Designing a nanobody against the nucleoid-associated protein Tph_c29000

Our target is the nucleoid-associated protein Tph_c29000, from the Terrabacteria group: MGFGNMQKMMKQVQKMQAEMARVQQELGDIHVEGSAGGGAVRVVSNCHQEIQEVKIDPAAIDPDDPSLLEDLVLTAVNEALKNARARASEELEKVTGGIKIPGLF

Our starting nanobody, numbered sequentially along its chain, is: EVQLVESGGGLVQPGGSLRLSCAASGFTLRNILGIGWVRRAPGKGEELVARIDLVLGDTYYADSVKGRFTISADISKNTAYLQMNSLRVEDTAVYYCARIKGYSGGDPVFDIWGQGTLVTVSS

Backbone model:
Amino acid sequence: MGFGNMQKMMKQVQKMQAEMARVQQELGDIHVEGSAGGGAVRVVSNCHQEIQEVKIDPAAIDPDDPSLLEDLVLTAVNEALKNARARASEELEKVTGGIKIPGLF
Amino acid sequence: EVQLVESGGGLVQPGGSLRLSCAASGFTLRNILGIGWVRRAPGKGEELVARIDLVLGDTYYADSVKGRFTISADISKNTAYLQMNSLRVEDTAVYYCARIKGYSGGDPVFDIWGQGTLVTVSS
Repeated sequence: MGFGNMQKMMKQVQKMQAEMARVQQELGDIHVEGSAGGGAVRVVSNCHQEIQEVKIDPAAIDPDDPSLLEDLVLTAVNEALKNARARASEELEKVTGGIKIPGLF
Repeated sequence: EVQLVESGGGLVQPGGSLRLSCAASGFTLRNILGIGWVRRAPGKGEELVARIDLVLGDTYYADSVKGRFTISADISKNTAYLQMNSLRVEDTAVYYCARIKGYSGGDPVFDIWGQGTLVTVSS
């Protein structure tokens, strides 16, 4: 096959890789929530999985039984991180259109 | 290009009302942490007047404006608002909207600022 067809395909892959890198950086500006206990603990993460905010209802704070709050925080944080991964995948899929690229994914 | 553009400032008598707008372009309010309104009066430092957490839905107001000012956002118009009622001479300032990038020690950290809109309250 001709070298010209391979060069065109490589330029298309390079353009997609550049757009994916741009979107990957912008994911840090996209935010999601996780919560537990009916909102007793609410957590915000960006789509780089960096926790940005934790809000705790004072009614969930019992100094004599800290394990309840620890469980709520753990649950809320894990939900926020799960939602961040899901949202990041959605945003990157928009760039690829669902097309898998060998060596990239 | 990401931008915030304020509008709605002007001259108003004490006791009057104004609604400031903060139109976002280059990004959507749906995805961000929040928006804050900061004012700067001559001879005074900057004051965080109000902020809205667009993820959690919480609002914050400085004590100086509680009960008089209301922050809101319309995601479909990509615009945040500051409704200012019962205005006082002391509210005279340039008002800036800003995008909340994150928090440090509970305080908002802003990364994008509008140009400001002047509010003058005088008889």

Every structure and binding outcome here comes from a model that predicts structures, and none has been measured.

We begin by changing the binder's glycine 102 to serine, in CDR3, where the glycine only grazes the target's Gln52. Computed binding stays about level. The serine makes equally little contact with Gln52, which may be why, and the starting sequence remains our working design.

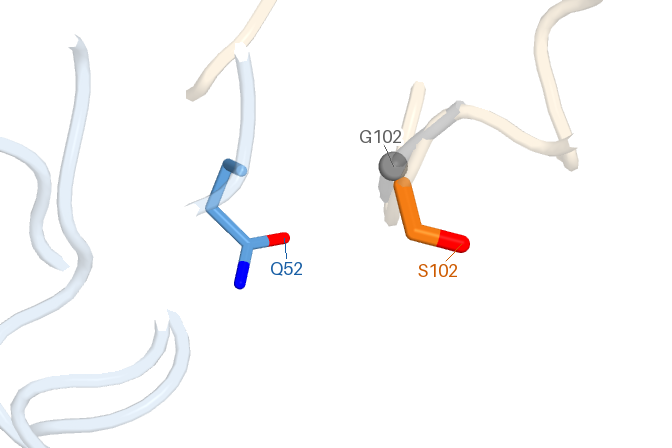
Glycine 102 to serine beside the target's Gln52, with the old residue in gray, the new in orange and the target's in blue. Throughout, dashed lines are the polar contacts of just the one model drawn; the description keeps to bonds found in a majority of the models.

Next comes leucine 56 to phenylalanine, in CDR2. The leucine lies across the target's strands, touching Glu33, Arg42, Val44, Glu53 and Lys55, with a backbone hydrogen bond to Arg42. Predicted affinity falls sharply, and the nanobody can no longer be placed with confidence. A rigid ring may fit this spot less well than the smaller leucine, which we keep.

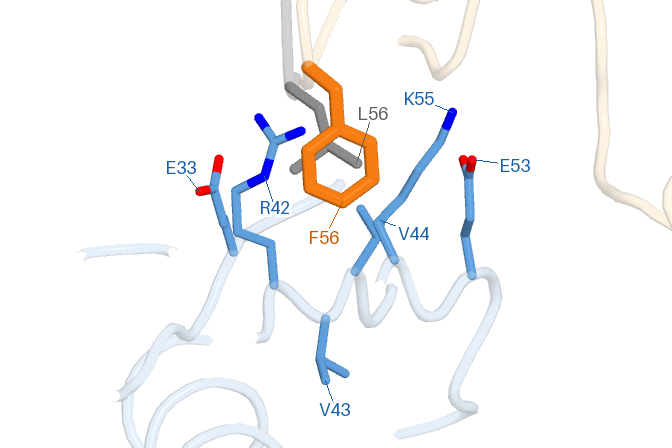
Leucine 56 to phenylalanine among the target's Glu33, Arg42, Val44, Glu53 and Lys55.

In the same loop, we change aspartate 53 to tyrosine. The binder's Asp53 sits close to the target's Glu53, one negative charge beside another. The result is a large predicted loss, with no reliable structure of the complex. Perhaps the aspartate supports its own loop, and that matters more than the repulsion. It stays.

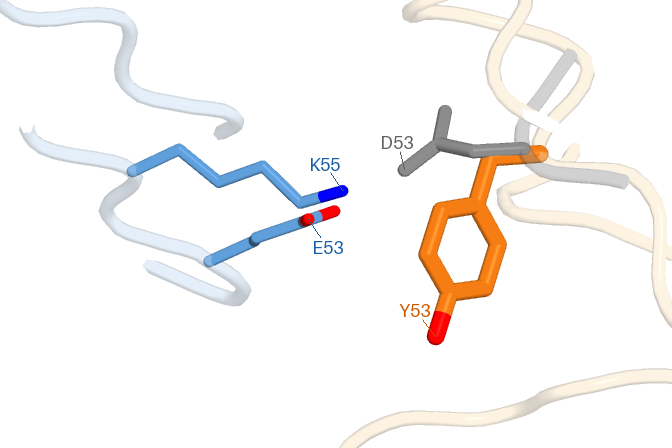
Aspartate 53 to tyrosine near the target's Glu53 and Lys55.

Now we pair aspartate 53 to arginine with leucine 56 to glutamate. The aspartate neighbors the target's acidic Glu53, while the leucine's partners include the basic Arg42 and Lys55. Computed binding goes down steeply, and we drop both mutations. The charges look complementary on paper, yet no convincing arrangement emerges. Losing the leucine's packing or disturbing the loop could each be responsible.

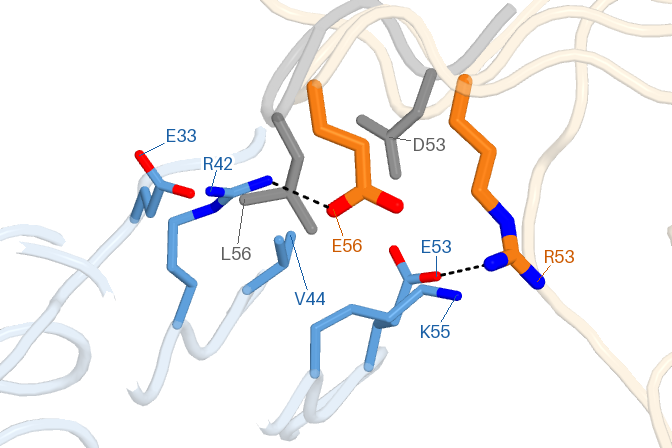
Aspartate 53 to arginine and leucine 56 to glutamate, with the target's Glu33, Arg42, Val44, Glu53 and Lys55.

Over in CDR1, we try isoleucine 32 to leucine. The isoleucine just brushes the target's Asp29 and His31. Predicted affinity is essentially unchanged, so the working design stands. The leucine brushes only His31, and the binder's Leu56 loses its backbone hydrogen bond to the target's Arg42, which suggests that this bond is dispensable.

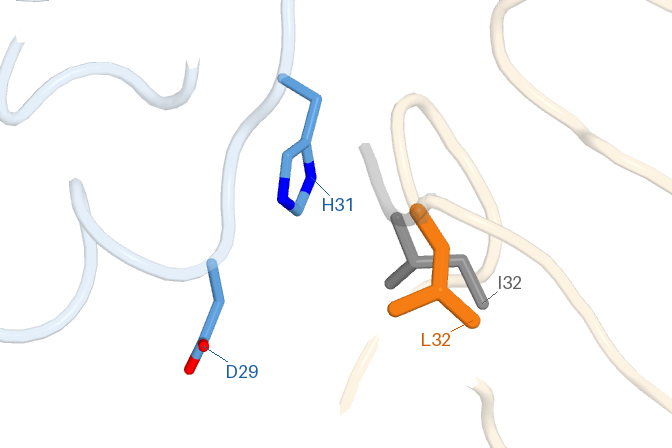
Isoleucine 32 to leucine beside the target's Asp29 and His31.

Our next step combines asparagine 31 to valine with leucine 33 to asparagine, both in CDR1. The binder's Asn31 rests on the target's Ile30, pairs backbone to backbone with His31 and hydrogen-bonds to Arg87. The binder's Leu33 leans on the target's His31 and Gln52. This variant is expected to be a much weaker binder, and its position on the target is uncertain. Valine has no side-chain hydrogen bonds to offer, and asparagine is a polar substitute for leucine, so either could be at fault. Neither is kept.

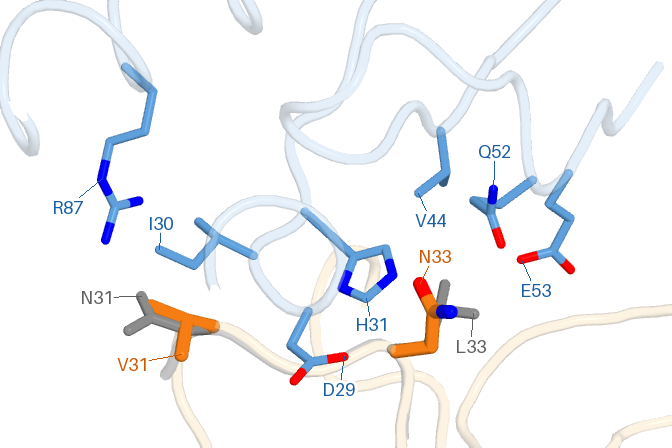
Asparagine 31 to valine and leucine 33 to asparagine, overlaid on the earlier pose near the target's Ile30, His31, Gln52 and Arg87.

Back in CDR2, we change valine 55 to aspartate. The valine sits against the target's Glu33 and Val44. Predicted affinity falls a long way, leaving no trustworthy complex to inspect. The likely trouble is a negative charge placed between an acid and a hydrophobic side chain. We return to valine.

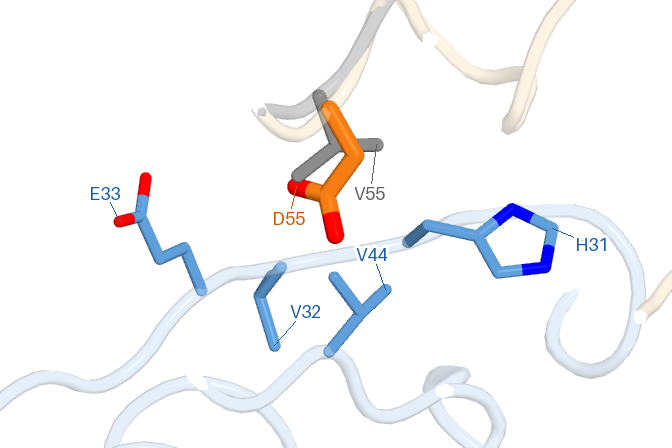
Valine 55 to aspartate, superimposed on the earlier pose with the target's His31, Val32, Glu33 and Val44.

At that same contact with Glu33 and Val44, we try valine 55 to methionine. Computed binding goes up. The methionine keeps the target's Val44, leaves Glu33 and reaches His31 and Val32, while the binder's Asp58 switches its salt bridge from the target's Arg42 to Lys55. A longer, flexible, nonpolar side chain seems to settle better onto these strands. Met55 joins the working design.

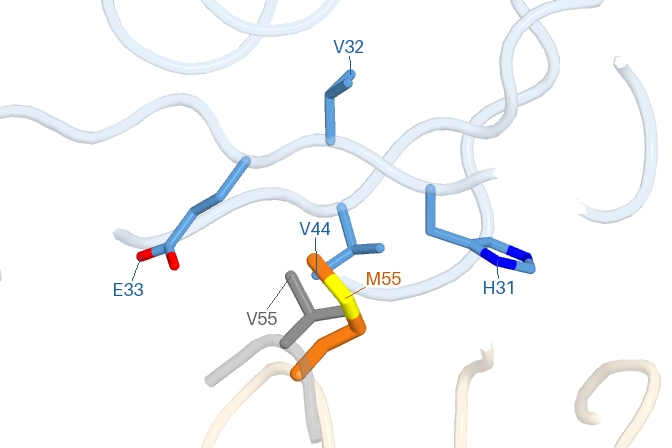
Valine 55 to methionine with the target's His31, Val32, Glu33 and Val44.

Now we make leucine 33 to asparagine on its own. In the current design, this leucine touches the target's His31, Gln52 and Glu53. The mutation is predicted to diminish binding greatly, and the model cannot settle on a placement. Nonpolar packing here is probably important, and its loss could have been enough to sink the earlier CDR1 pair. We keep Leu33.

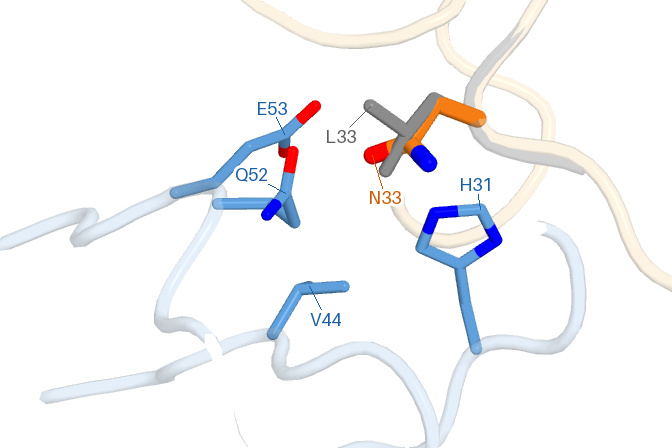
Leucine 33 to asparagine, laid over the earlier pose with the target's His31, Val44, Gln52 and Glu53.

The following step joins isoleucine 32 to alanine with glycine 102 to serine. Both old residues make only glancing contact with the target, the isoleucine at Asp29 and His31 and the glycine at Gln52. Together the mutations give a predicted gain, and both are carried forward.

Ala32 still hardly meets the target, but Ser102 now packs against Gln52, and the binder's Tyr103 forms a backbone-to-backbone hydrogen bond with that same residue. Meanwhile the binder's Leu33 lets go of Gln52, and its Asp111 is no longer near the target's like-charged Asp29. CDR3 appears better seated. Serine alone made no difference in the starting design and alanine is untested alone, so we cannot divide the credit.

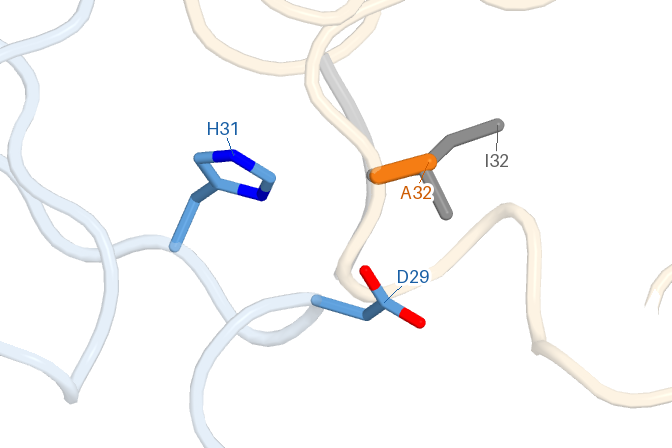
Isoleucine 32 to alanine beside the target's Asp29 and His31.

We turn to aspartate 53 to proline, where the aspartate still lies near the target's Glu53. Computed binding goes down heavily, so we discard the mutation. The proline makes no consistent contact. Although the binder's Arg99 gains packing with the target's Asp29, contacts slip in every CDR: Leu33 loses the target's Val44, Leu56 loses Glu33, and Ser102 loses Gln52. That fits the idea that Asp53 helps hold the binding surface in shape.

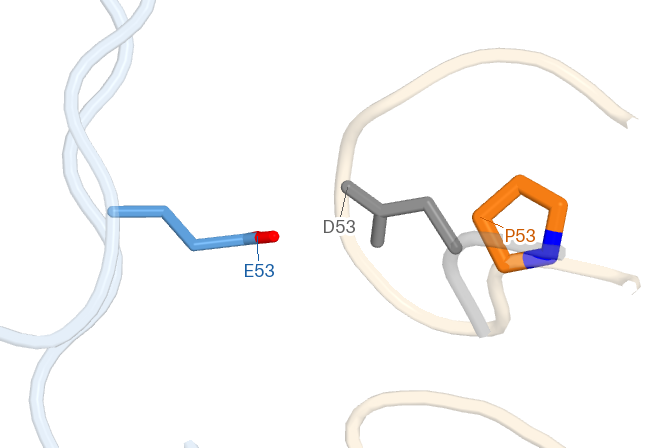
Aspartate 53 to proline near the target's Glu53.

Next we combine methionine 55 to isoleucine with leucine 56 to phenylalanine. On the target, the methionine covers His31, Val32 and Val44, and the leucine covers Glu33, Arg42, Val44, Glu53 and Lys55. We get a large predicted loss and keep neither. The isoleucine misses Val32, the phenylalanine touches the same residues as the leucine did, and the binder's Asp111 is again near the target's Asp29. These modest shifts do not readily explain so big a drop, though having the same neighbors need not mean fitting them equally well.

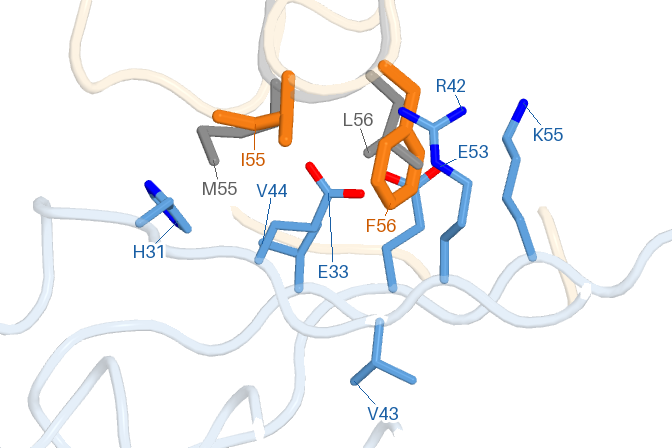
Methionine 55 to isoleucine and leucine 56 to phenylalanine, with the target's His31, Glu33, Arg42, Val44, Glu53 and Lys55.

In CDR3, we change tyrosine 103 to phenylalanine. The tyrosine lies against the target's Glu53 and bonds through its backbone to Gln52. Predicted affinity rises, and Phe103 enters the working design. Both interactions survive, and the binder's Asp111 comes close to the target's Asp29, so the contacts offer no clear reason. Possibly the hydroxyl was paying a price for leaving water without gaining a partner.

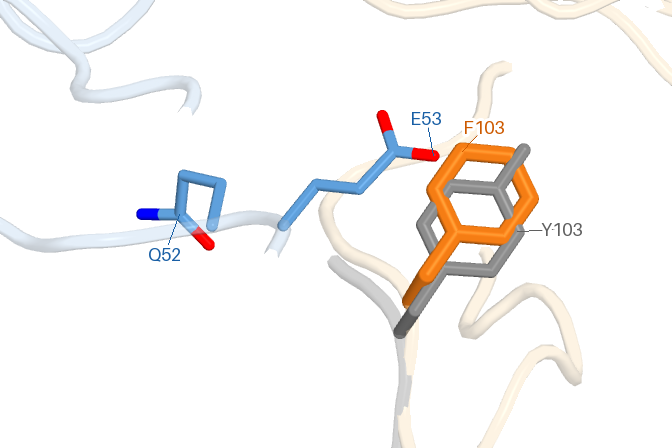
Tyrosine 103 to phenylalanine with the target's Gln52 and Glu53.

Here is methionine 55 to isoleucine by itself, replacing the side chain that spans the target's His31, Val32 and Val44. The variant is expected to be a weaker binder. Isoleucine again misses Val32, and the binder's Ser102 comes off the target's Gln52. The binder's Leu33 gains a backbone hydrogen bond to His31, and Asp58 swings from Lys55 back to Arg42. Methionine's reach seems to matter, so it stays. The loss is milder than for the earlier pair, hinting that Phe56 added harm there.

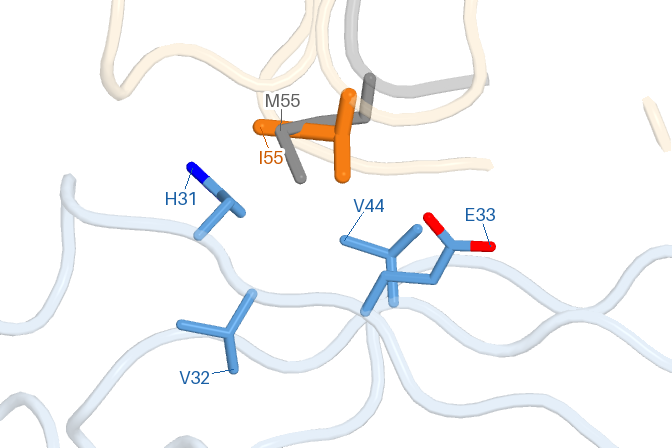
Methionine 55 to isoleucine with the target's His31, Val32, Glu33 and Val44.

We now revisit aspartate 53 to tyrosine in the present design, with the aspartate still beside the target's Glu53. Predicted affinity falls steeply, and once more there is no dependable pose. Tyrosine and proline both remove the negative charge and both fare badly, which again points to a structural role for the aspartate. We retain it.

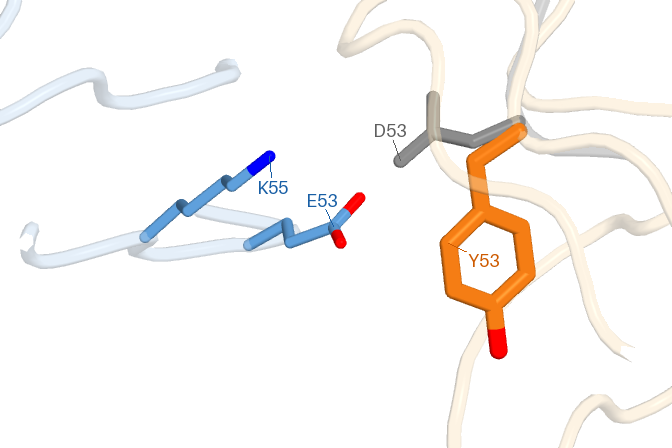
Aspartate 53 to tyrosine, shown with the target's Glu53 and Lys55.

Then comes phenylalanine 103 to glycine, at the residue that rests on the target's Glu53 and shares a backbone hydrogen bond with Gln52. This is predicted to diminish binding. The hydrogen bond remains, but the ring's packing is gone, and the binder's Ser104 takes up contact with Glu53. A small serine apparently cannot stand in for the ring, and glycine may also loosen the loop. Phe103 stays.

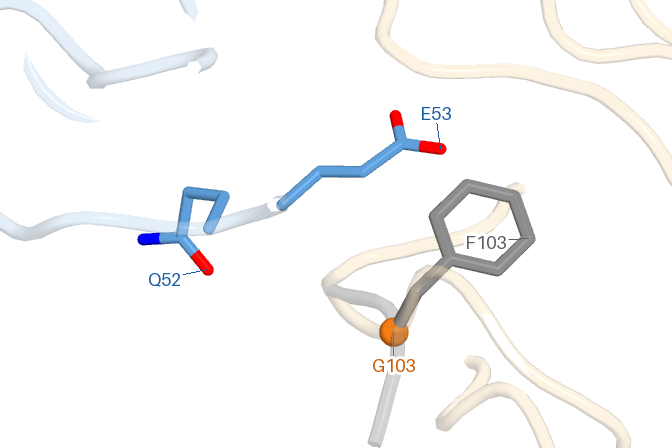
Phenylalanine 103 to glycine with the target's Gln52 and Glu53.

One place along CDR3, we change serine 104 to arginine. In the working design, this serine has no lasting contact with the target. Computed binding goes up, and we keep the mutation. The arginine finds no steady partner either, so direct contacts do not explain the gain. The binder's Asp111 is no longer near the target's Asp29, but that pairing has not tracked the outcomes consistently. Added positive charge may suit the target's acidic residues from a distance.

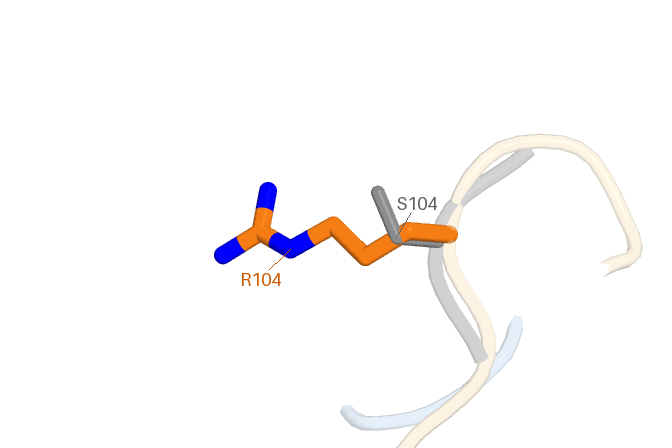
Serine 104 to arginine, with no target residue near enough to be drawn.

That gives us the best design of the series, expected to be a much stronger binder than the start. It carries Ala32, Met55, Ser102, Phe103 and Arg104, and its interface is predicted with confidence. Its sequence is: EVQLVESGGGLVQPGGSLRLSCAASGFTLRNALGIGWVRRAPGKGEELVARIDLMLGDTYYADSVKGRFTISADISKNTAYLQMNSLRVEDTAVYYCARIKSFRGGDPVFDIWGQGTLVTVSS

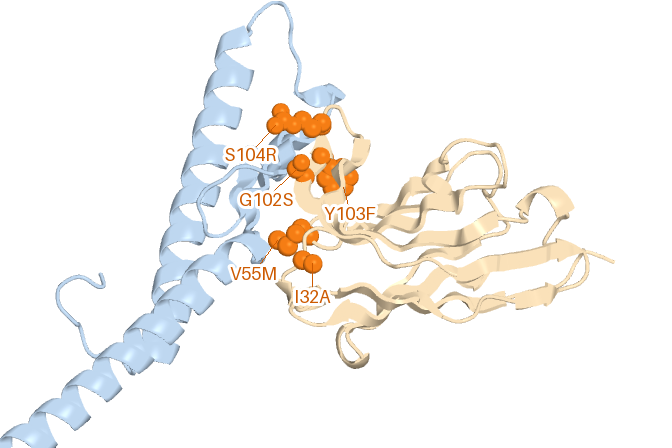
The whole final complex, with the target in pale blue, the binder in pale orange and the side chains that differ from the start as orange spheres.

So what does this target want from a binder? The predictions favor nonpolar side chains laid across its strands. The binder's Leu33, Met55 and Leu56 gather around the target's Val44, with the long, flexible methionine preferred over valine or isoleucine. In CDR3 they favor a phenyl ring at 103 against the target's Glu53, with a backbone hydrogen bond to Gln52. The small residues Ala32 and Ser102 are favored as a pair, as is arginine at 104, for reasons less clear.

Polar contacts surround this core. The binder's Asn31 hydrogen-bonds to the target's His31 and Arg87, while Asp58 and Arg99 form salt bridges with the target's Lys55 and Asp29, respectively, though no step tests these three individually.

The predictions argue against asparagine at 33, an acid at 55, phenylalanine at 56 and removing the ring at 103. They also favor leaving the binder's Asp53 alone: despite the like charge beside it, every variant that replaces it brings a large predicted loss.